The target was an arsenate reductase of the glutaredoxin type from Gammaproteobacteria, an enzyme family that reduces arsenate to arsenite; the chain modelled may be one domain of a longer protein.

Target sequence: MWTIYYNGDCSKSRAAREFLISNGIEFTTVNYLEGMLTADDIQALYTLIGGDLDAMVRTGEDEFKVIEGSWHSLSAPEKFIFIAENPRVLQRPIVSNGKKAVIARPTADLIAALID

The binder was an antibody Fv, whose heavy and light chains are marked H: and L:. Residues without a prefix belong to the target, and numbering runs sequentially along each chain, not by an antibody scheme.

Starting binder sequence: VH: QVQLPESGPRLVKPSETLSLTCSVSGESISNDYFDWTWIRQHPGKGLEWIGNIDFDGDRDYSPSLKTRLTISIDTSKNQFYLRLNSATAADTAVYYCARFHFGYGGGKLDPGRFHVWGQGTTVTVSS VL: DIVMTQSPLSLPVTPGEPASISCRSSQSLEFSKGYTALDWYLQKPGQSPQLLIYLVSNRASGVPDRFSGSGSGTYFTLKISRVEAEDVGVYYCMQGLQIPLTFGQGTKVEIK

Predicted structure:
Amino acid sequence: MWTIYYNGDCSKSRAAREFLISNGIEFTTVNYLEGMLTADDIQALYTLIGGDLDAMVRTGEDEFKVIEGSWHSLSAPEKFIFIAENPRVLQRPIVSNGKKAVIARPTADLIAALID
Amino acid sequence: QVQLPESGPRLVKPSETLSLTCSVSGESISNDYFDWTWIRQHPGKGLEWIGNIDFDGDRDYSPSLKTRLTISIDTSKNQFYLRLNSATAADTAVYYCARFHFGYGGGKLDPGRFHVWGQGTTVTVSS
Amino acid sequence: DIVMTQSPLSLPVTPGEPASISCRSSQSLEFSKGYTALDWYLQKPGQSPQLLIYLVSNRASGVPDRFSGSGSGTYFTLKISRVEAEDVGVYYCMQGLQIPLTFGQGTKVEIK
């Protein structure tokens, strides 16, 4: 099952969605800013991406700046909780095929890694 | 034809802010498939990517510069900007603006590249 | 950060002779089977960089067929089959796989 973690105000999210459509891939959309992701969901994404939690955060968001000084001292579970409670800090878009996931930045064409 | 002239002060004093403008002509800055990018070239060294911004204001910054760096965009003026605070001599370089064009998924895989570059402007940081 | 390392850094050439530049990345640039995010740029004297080769081996529009690119994984080569005087300048490889986007140090090609 393919899933896109999507923000319609982000041009890269829109490009990733177009990549999936143009390649005939059926997918589910998660509008993650609507508060639907749990800490367990973030942990699952972390595993699917290959275990790079720092790549999953947007350090320029106001919510992240509150915790920036202590971020590296937090445990992984504490970081998952923080991202779930502050979904604006999640890096996007994320595309998963159910076995692996990629952050489709700088380009949507990185999603091709999931097709093979 | 698309052009990306850079403008701004050529001499900046240490500790002051380096500010540059890229004026996009020949096309709209508002495009889903472009990142608007600053790249610099130090004397006797190669090219260094500084950061980018898309027309929605979404940014990526070089980790080495991000604490001092602001890239902004004004779509009504068809311009984007570089501000680098607390300038030092190490910031002396030729500064280029460039258009990064994503490949989009029309069945061809293309992670994108810099097709269009400005002419470059030399900024010297010196007392 | 993906480190891009070019060799040689200076390449004096005689017109009519072949030239070869190598580029090595600190990690694989393959993002899908058969697709690798490696480009080459040329900066001629007094000019801005211009795209030369994209996705390892594809010539950009208007680039003469004496330019060719090859390689895979972490090692890439740009070749000029017969150097012409207009080919002088600094050649850069670039990876397009991850932010920050990174360039090699440059190879200065000049007529000896």
């Amino acid at each position: 099952m393919w899933t896109i973690y999507y923000n319609g105000d982000c041009s890269k999210s829109r490009a990733a969605r177009e990549f999936l459509i143009s390649n005939g891939i059926e997918f589910t959309t998660v509008n993650y800013l609507e508060g639907m992701l749990t800490a367990d969901d973030i942990q699952a994404l972390y595993t699917l991406i290959g275990g790079d939690l720092d790549a999953m955060v947007r350090t320029g968001e106001d919510e992240f700046k509150v915790i920036e000084g202590s971020w590296h001292s937090l445990s992984a579970p504490e970081k998952f909780i923080f991202i779930a409670e502050n979904p604006r800090v999640l890096q996007r878009p994320i595309v998963s095929n159910g076995k692996k996931a990629v952050i489709a930045r700088p380009t949507a064409d990185l999603i091709a890694a999931l097709i093979d | 034809q698309v052009q990306l002239p850079e403008s701004g002060p050529r001499l900046v004093k240490p500790s002051e802010t380096l500010s540059l403008t890229c004026s996009v002509s020949g096309e709209s800055i508002s495009n889903d498939y472009f990142d608007w990018t600053w790249i610099r070239q130090h004397p006797g060294k190669g090219l260094e990517w500084i950061g980018n911004i898309d027309f929605d204001g979404d940014r990526d910054y070089s980790p080495s510069l991000k604490t001092r760096l602001t890239i902004s965009i004004d779509t009504s003026k068809n311009q984007f900007y570089l501000r680098l605070n607390s300038a030092t001599a190490a910031d002396t370089a030729v500064y280029y603006c460039a258009r990064f064009h994503f490949g989009y998924g029309g069945g061809k895989l293309d992670p994108g590249r810099f097709h269009v570059w400005g002419q470059g402007t030399t900024v010297t940081v010196s007392s | 950060d993906i480190v891009m390392t070019q060799s040689p850094l200076s390449l004096p050439v005689t017109p009519g002779e072949p030239a070869s530049i190598s580029c090595r990345s600190s990690q694989s640039l393959e993002f899908s089977k058969g697709y690798t995010a490696l480009d080459w740029y040329l900066q001629k004297p007094g000019q801005s960089p211009q795209l030369l080769i994209y996705l390892v081996s594809n010539r950009a529009s208007g680039v003469p067929d004496r330019f060719s690119g090859s390689g895979s994984g972490t090692y890439f080569t740009l070749k000029i089959s017969r150097v012409e005087a207009e080919d002088v300048g600094v050649y850069y490889c670039m990876q397009g796989l991850q932010i920050p986007l990174t360039f090699g140090q440059g190879t200065k090609v000049e007529i000896k």

The site combined helical residues, among them Ser11, Lys12, Arg14, Ala15 and Ala112, with loop residues that included Asp9, Arg58, Arg92, Arg105 and Pro106. It was therefore rich in positive charge, with small nonpolar patches between. The starting heavy chain faced it with several aspartates, and both chains added nonpolar side chains. Every structure and every effect on binding described here was computed, not measured. Each mutant was compared with the baseline, the best design so far.

## Mutant 1: H:Arg59Thr

The first change replaced H:Arg59, in CDR-H2, with threonine. The arginine had made only slight contact with Arg105. Predicted affinity increased relative to the baseline, and the change was carried forward. H:Thr59 lay lightly against Arg58 and Arg105. Removing a positive charge beside two arginines probably eased repulsion.

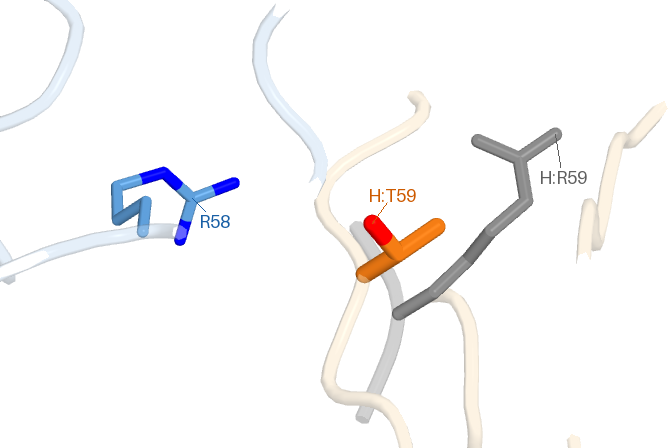
The H:Arg59Thr change is shown beside target residue Arg58, with the old side chain in gray, the new one in orange and the target in blue. In every panel, a dashed line is a polar contact in that particular model; the description keeps to bonds found in a majority of the models.

## Mutant 2: H:Leu109Pro

H:Leu109, in CDR-H3, had rested against Asp109 and Ala112 of the target, and was changed to proline. The predicted effect of this mutant on binding, relative to the baseline, was to reduce it, and the baseline stood. H:Pro109 kept contact with the same two residues, so the contacts did not explain the result.

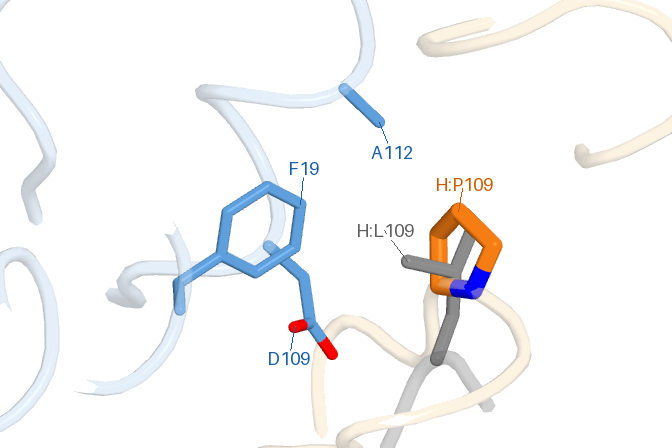
The H:Leu109Pro change is shown with target residues Phe19, Asp109 and Ala112.

## Mutant 3: H:Asp54Ser

H:Asp54, in CDR-H2, had hydrogen-bonded to Ser11. Its replacement by serine kept a polar side chain but removed the charge. Predicted affinity for the target was similar to that of the baseline, which was retained. H:Ser54 only grazed Ser11, and H:Asp56 lost its salt bridge with Arg14, while H:Asp60 and L:Ile99 gained contact with Arg105. These shifts may roughly have offset one another.

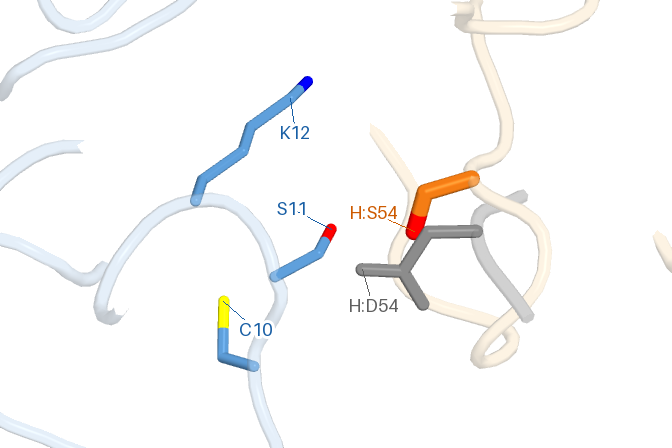
The H:Asp54Ser change is shown with target residues Cys10, Ser11 and Lys12.

## Mutant 4: H:Phe102Trp with H:Gly107Arg

Two CDR-H3 residues were changed together. H:Phe102 had packed against Ser11, Lys12 and Thr107, and became tryptophan; H:Gly107, which had lain close to Ser22 with little contact, became arginine. Predicted affinity decreased greatly relative to the baseline, which was left unchanged. The model placed neither new side chain reliably, so no contacts could be assigned. Both were much bulkier than the residues they replaced and may not have fitted, but their effects could not be separated.

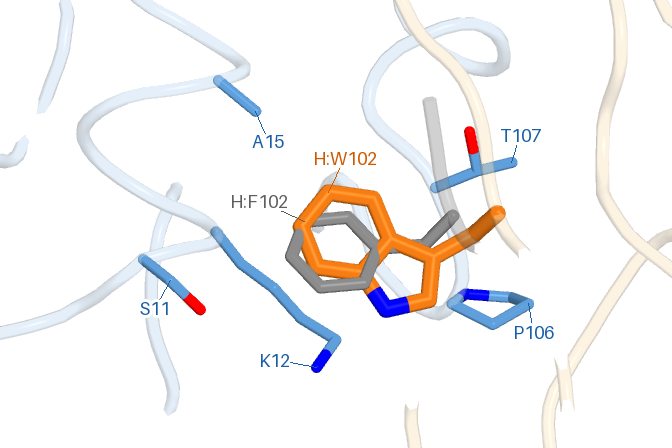
The H:Phe102Trp change is shown with target residues Ser11, Lys12, Ala15, Pro106 and Thr107.

## Mutant 5: H:Asp56Leu with H:Asp58Gly

Both changes fell in CDR-H2. H:Asp56 had touched Asp9, hydrogen-bonded to the backbone of Ser11 and formed a salt bridge with Arg14; it became leucine. H:Asp58 had formed salt bridges with Arg58, Arg92 and Arg105; it became glycine. The predicted effect on binding, relative to the baseline, was to reduce it, and neither change was kept. H:Leu56 packed against Asp9, Cys10 and Arg14, whereas H:Gly58 made no lasting contact. The loss of two negative charges facing arginines was a likely cause, though the pair left their shares unresolved.

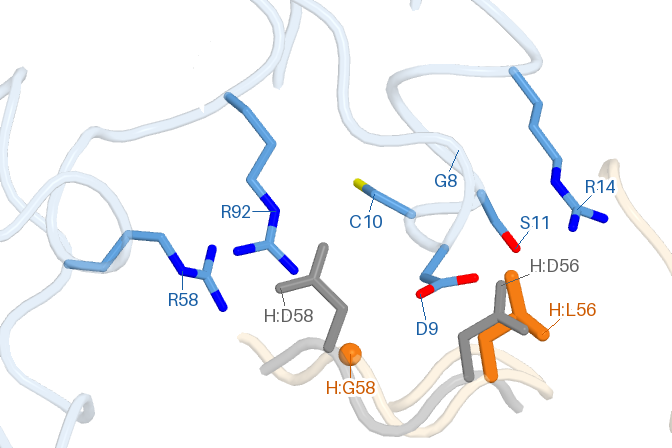
The H:Asp56Leu and H:Asp58Gly changes are shown with target residues Gly8, Asp9, Cys10, Ser11, Arg14, Arg58 and Arg92.

## Mutant 6: H:Asp56Ser with L:Ser32Ala

H:Asp56, with the contacts just described, was changed to serine. In the same mutant L:Ser32, in CDR-L1, which had made slight contact with Ala112, became alanine. Predicted affinity for the target was higher than that of the baseline, and both changes were carried forward. H:Ser56 hydrogen-bonded to the backbone of Asp9, and L:Ala32 settled against Ala112, although L:Ile99 lost its contact with Pro106. Removing an acid beside Asp9 and placing a nonpolar group on Ala112 were both plausible contributors, and neither was tested alone.

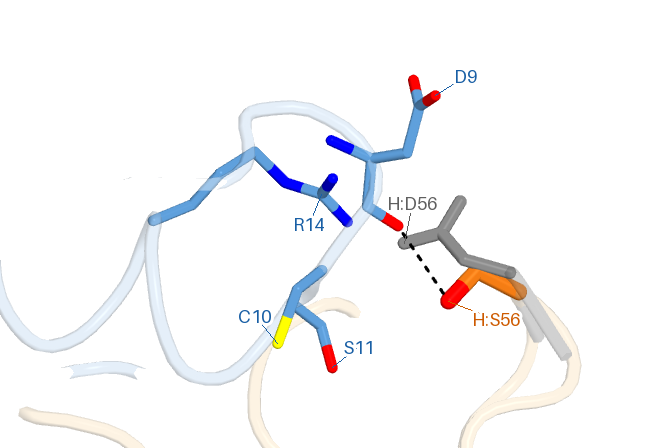
The H:Asp56Ser change is shown with target residues Asp9, Cys10, Ser11 and Arg14.

## Mutant 7: H:Asp60Glu

H:Asp60, in CDR-H2, had formed a salt bridge with Arg105. Glutamate kept its charge on a longer side chain. Predicted affinity decreased greatly relative to the baseline, and aspartate was retained. H:Glu60 still paired with Arg105 and also packed against it, but CDR-H3 lost contacts: H:Phe100 with Pro106, and H:Phe102 with Ser11 and, backbone to backbone, with Ala108. The extra length may have disturbed the neighbouring loop.

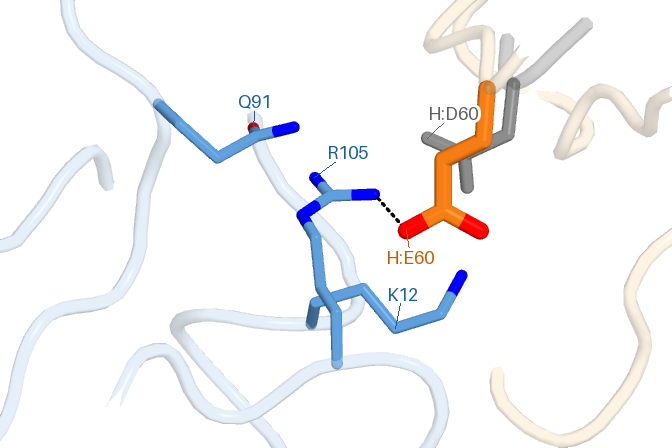
The H:Asp60Glu change is shown with target residues Lys12, Gln91 and Arg105.

## Mutant 8: H:Phe100Asn

H:Phe100, in CDR-H3, had packed against Pro106 and Thr107. It was replaced by the smaller, polar asparagine. The predicted effect on binding, relative to the baseline, was to reduce it severely, and the change was dropped. H:Asn100 made no steady contact, H:Phe102 lost Thr107, and H:Asp110 came close to the like-charged Asp109. Asparagine probably could not replace the nonpolar surface that phenylalanine had offered to Pro106.

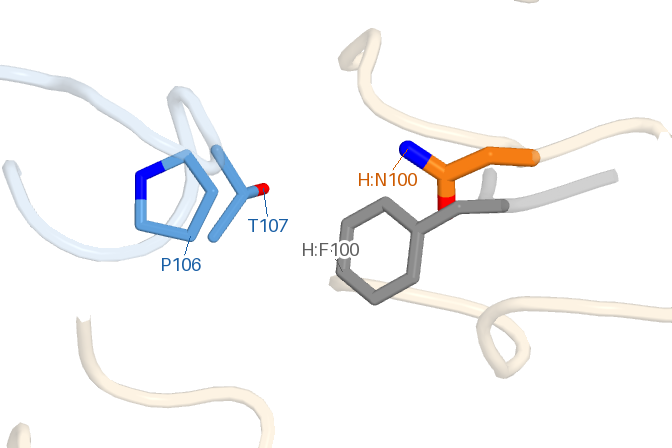
The H:Phe100Asn change is shown with target residues Pro106 and Thr107.

## Mutant 9: H:Asp35Thr with H:Asp58Arg

H:Asp35, in CDR-H1, had formed a salt bridge with Lys12 and became threonine. H:Asp58, still paired with Arg58, Arg92 and Arg105, became arginine. Predicted affinity for the target was far lower than that of the baseline, which did not change. The binder adopted a different pose, in which H:Thr35 had no steady contact and H:Arg58 lay against His72. Losing one acid and reversing another in a basic site probably disfavoured the original arrangement.

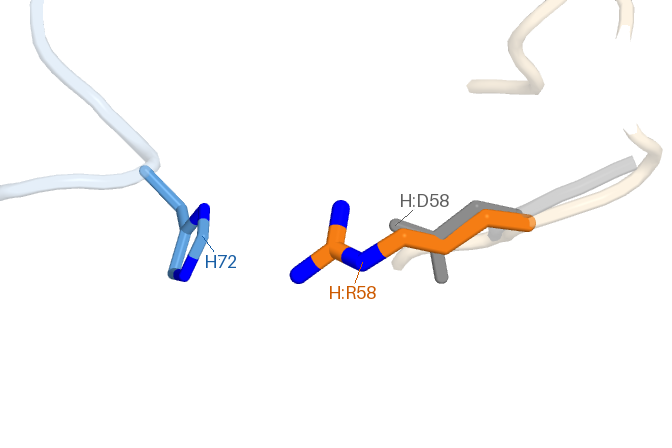
The H:Asp58Arg change is shown with target residue His72, the old binder being laid onto the new pose.

## Mutant 10: H:Ser56Thr with H:Tyr104Leu

H:Ser56 had hydrogen-bonded to the backbone of Asp9 and became threonine. H:Tyr104, in CDR-H3, had packed against Glu18, Phe19 and Ser22 and became leucine. Predicted affinity decreased relative to the baseline, and both original residues stayed. H:Thr56 made only glancing contacts with Asp9, Ser11 and Arg14, while H:Leu104 packed against Ala15 alone. H:Lys66 gained Thr59, but H:Phe100 lost Pro106, and H:Phe102 lost Ser11 and its backbone bond with Ala108. The smaller leucine probably covered less of the helix, although the threonine may also have contributed.

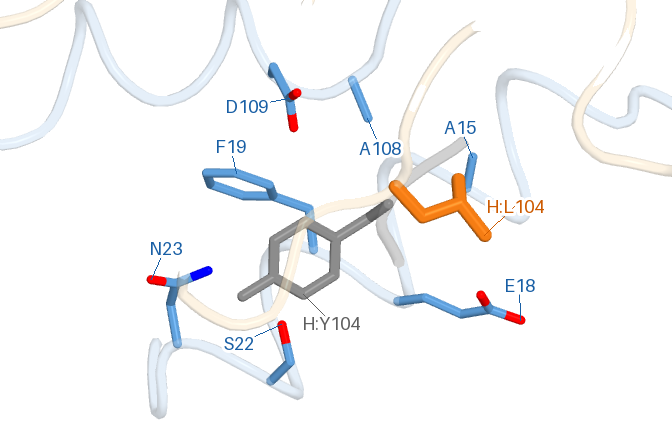
The H:Tyr104Leu change is shown with target residues Ala15, Glu18, Phe19, Ser22, Asn23, Ala108 and Asp109.

## Mutant 11: H:Phe102Leu with L:Ile99Leu

H:Phe102 had packed against Ser11, Lys12, Ala15 and Thr107, with a backbone-to-backbone hydrogen bond to Ala108. L:Ile99, in CDR-L3, had made slight contact with Pro106. Both became leucine. The predicted effect on binding, relative to the baseline, was to improve it, and both changes were carried forward. H:Leu102 kept only Lys12, but L:Leu99 packed against Pro106, H:Asp35 gained a hydrogen bond to Ser11, and H:Arg113 gained Thr107. H:Ser56 exchanged its hydrogen bond for packing against Asp9. The firmer nonpolar contact at Pro106 may have helped, but the pair was not separated.

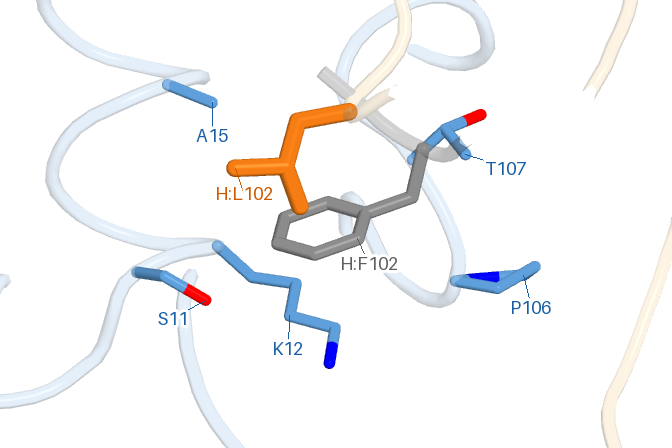
The H:Phe102Leu change is shown with target residues Ser11, Lys12, Ala15, Pro106 and Thr107.

## Mutant 12: H:Asp35Glu with H:Phe100Lys

H:Asp35 had hydrogen-bonded to Ser11 and paired with Lys12; it became glutamate. H:Phe100, packed against Thr107, became lysine. Predicted affinity for the target was lower than that of the baseline, which was kept. H:Glu35 held the salt bridge but lost Ser11, and H:Lys100 barely reached Pro106. H:Arg113 lost both Thr107 and its salt bridge with Asp109, while H:Asp60 packed against Arg105. Exchanging an aromatic residue for a charged one beside Pro106 was a probable cost, with an uncertain share from glutamate.

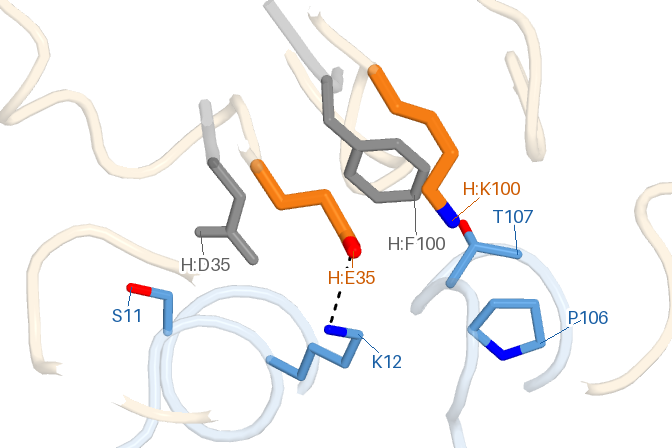
The H:Asp35Glu and H:Phe100Lys changes are shown with target residues Ser11, Lys12, Pro106 and Thr107.

## Mutant 13: H:Gly107Pro

H:Gly107 had made slight contact with Ser22 and Asn23, and was changed to proline. Predicted affinity increased relative to the baseline, and the change was carried forward. H:Pro107 packed against Asp109 and Ala112. H:Asp54 and H:Asp58 gained salt bridges with Lys12, while H:Asp60 lost its own with Lys12 and H:Leu109 lost Asp109. The added nonpolar surface beside Ala112 was a likely benefit.

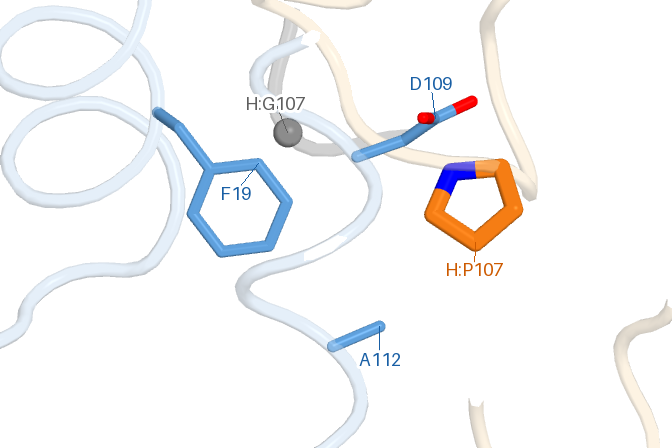
The H:Gly107Pro change is shown with target residues Phe19, Asp109 and Ala112, the old binder being laid onto the new pose.

## Mutant 14: H:Asp110Gly with L:Leu99Asp

H:Asp110, in CDR-H3, had sat near the like-charged Asp109 and became glycine. L:Leu99 had packed against Pro106 and became aspartate. The predicted effect on binding, relative to the baseline, was to reduce it, and neither change was kept. H:Gly110 made no steady contact and L:Asp99 barely met Pro106. H:Asp54 and H:Asp58 lost Lys12, H:Asp58 also lost Arg105, and H:Asp60 gained Lys12. A charged side chain was probably a poor substitute for leucine against proline, though the glycine's effect remained unknown.

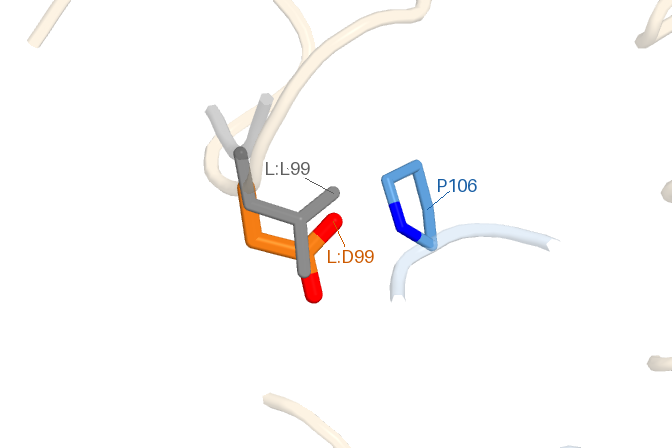
The L:Leu99Asp change is shown with target residue Pro106.

## Mutant 15: H:Phe55Asp with L:Gly96Phe

H:Phe55, in CDR-H2, had packed against Arg14 and became aspartate. L:Gly96, in CDR-L3, had made slight contact with Pro106 and became phenylalanine. Predicted affinity for the target was similar to that of the baseline, which was retained. H:Asp55 formed a salt bridge with Arg14, and L:Phe96 only brushed Pro106 and Thr107. The backbone of H:Tyr104 gained a hydrogen bond to Asp109, but its contact with Ala15 and those of H:Pro107 with Asp109 and Ala112 were lost. The new charge pairing may have been offset by these losses.

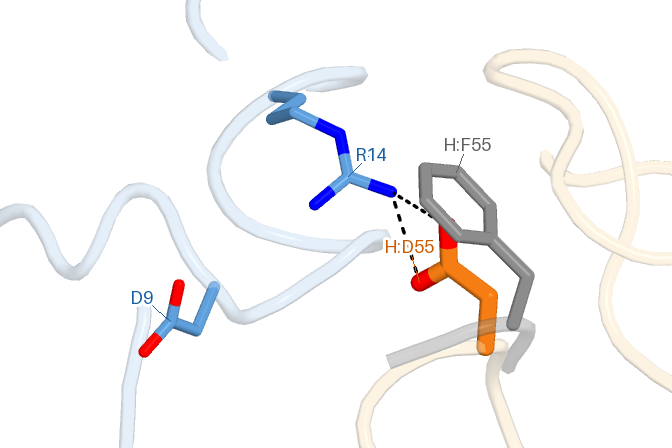
The H:Phe55Asp change is shown with target residues Asp9 and Arg14.

## Mutant 16: H:Gly103Lys with L:Phe31Tyr

H:Gly103, in CDR-H3, had shared a backbone-to-backbone hydrogen bond with Asp109 and became lysine. L:Phe31, in CDR-L1, had packed against Asp109 and Leu110 and became tyrosine. Predicted affinity decreased relative to the baseline, and both changes were dropped. H:Lys103 barely touched Asp109, whereas L:Tyr31 kept both of its predecessor's contacts. H:Leu102 lost Ala15 and its backbone bond with Ala108, H:Pro107 lost Asp109, and H:Asp58 gained Cys10. The lost backbone bonding was a plausible cause, but the two changes were not separated.

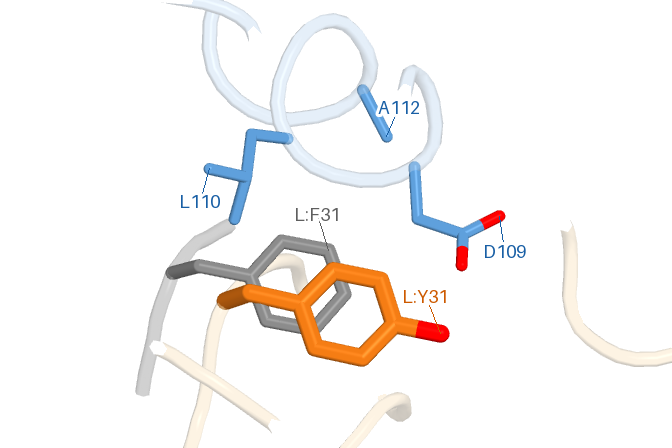
The L:Phe31Tyr change is shown with target residues Asp109, Leu110 and Ala112.

## The final design

The best design was therefore mutant 13, which combined H:Arg59Thr, H:Asp56Ser, L:Ser32Ala, H:Phe102Leu, L:Ile99Leu and H:Gly107Pro. Its predicted affinity was far higher than that of the starting design, and its interface was modelled with confidence.

Final binder sequence: VH: QVQLPESGPRLVKPSETLSLTCSVSGESISNDYFDWTWIRQHPGKGLEWIGNIDFSGDTDYSPSLKTRLTISIDTSKNQFYLRLNSATAADTAVYYCARFHLGYGGPKLDPGRFHVWGQGTTVTVSS VL: DIVMTQSPLSLPVTPGEPASISCRSSQSLEFAKGYTALDWYLQKPGQSPQLLIYLVSNRASGVPDRFSGSGSGTYFTLKISRVEAEDVGVYYCMQGLQLPLTFGQGTKVEIK

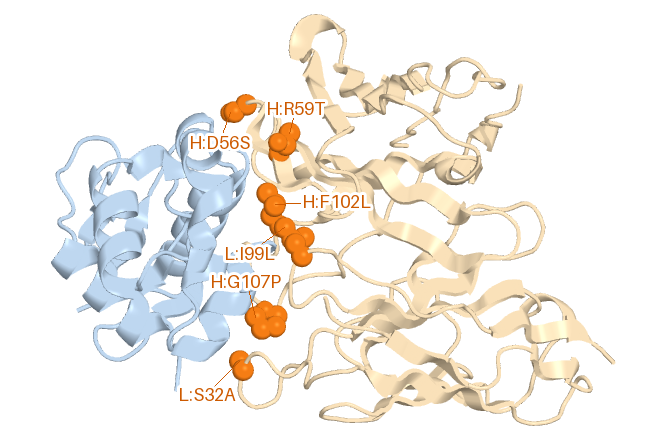
The whole final complex is shown with the target in pale blue, the binder in pale orange and the side chains that differ from the start as orange spheres.

## What this target wants from a binder

The predictions favored acids opposite the basic residues. In the final model H:Asp32 paired with Arg14, H:Asp35 and H:Asp54 with Lys12, H:Asp58 with Lys12 and three arginines, and H:Asp60 with Arg105. Length mattered at H:60, where glutamate alone was predicted to be far worse. Position H:54 was more tolerant, since serine scored about the same. Replacing H:Asp58 lowered predicted affinity twice, each time beside another change. Acid was not needed everywhere: serine at H:56, near Asp9, belonged to a favored pair.

The nonpolar patches called for fitted, uncharged side chains. Phenylalanine was favored at H:100, against Pro106 and Thr107. Proline was favored over glycine at H:107, yet disfavored in place of leucine at H:109, so it was no general remedy for this loop. Leucine at H:102 and L:99, and alanine at L:32, came from favored pairs, so their individual worth remained uncertain. The same doubt applied to keeping H:Tyr104 and H:Gly103.

The predictions advised against adding positive charge near the arginines, as the gain from H:Arg59Thr suggested, and against polar or charged replacements beside Pro106. Bulky residues at H:102 and H:107 also looked unpromising, though they were tried only together.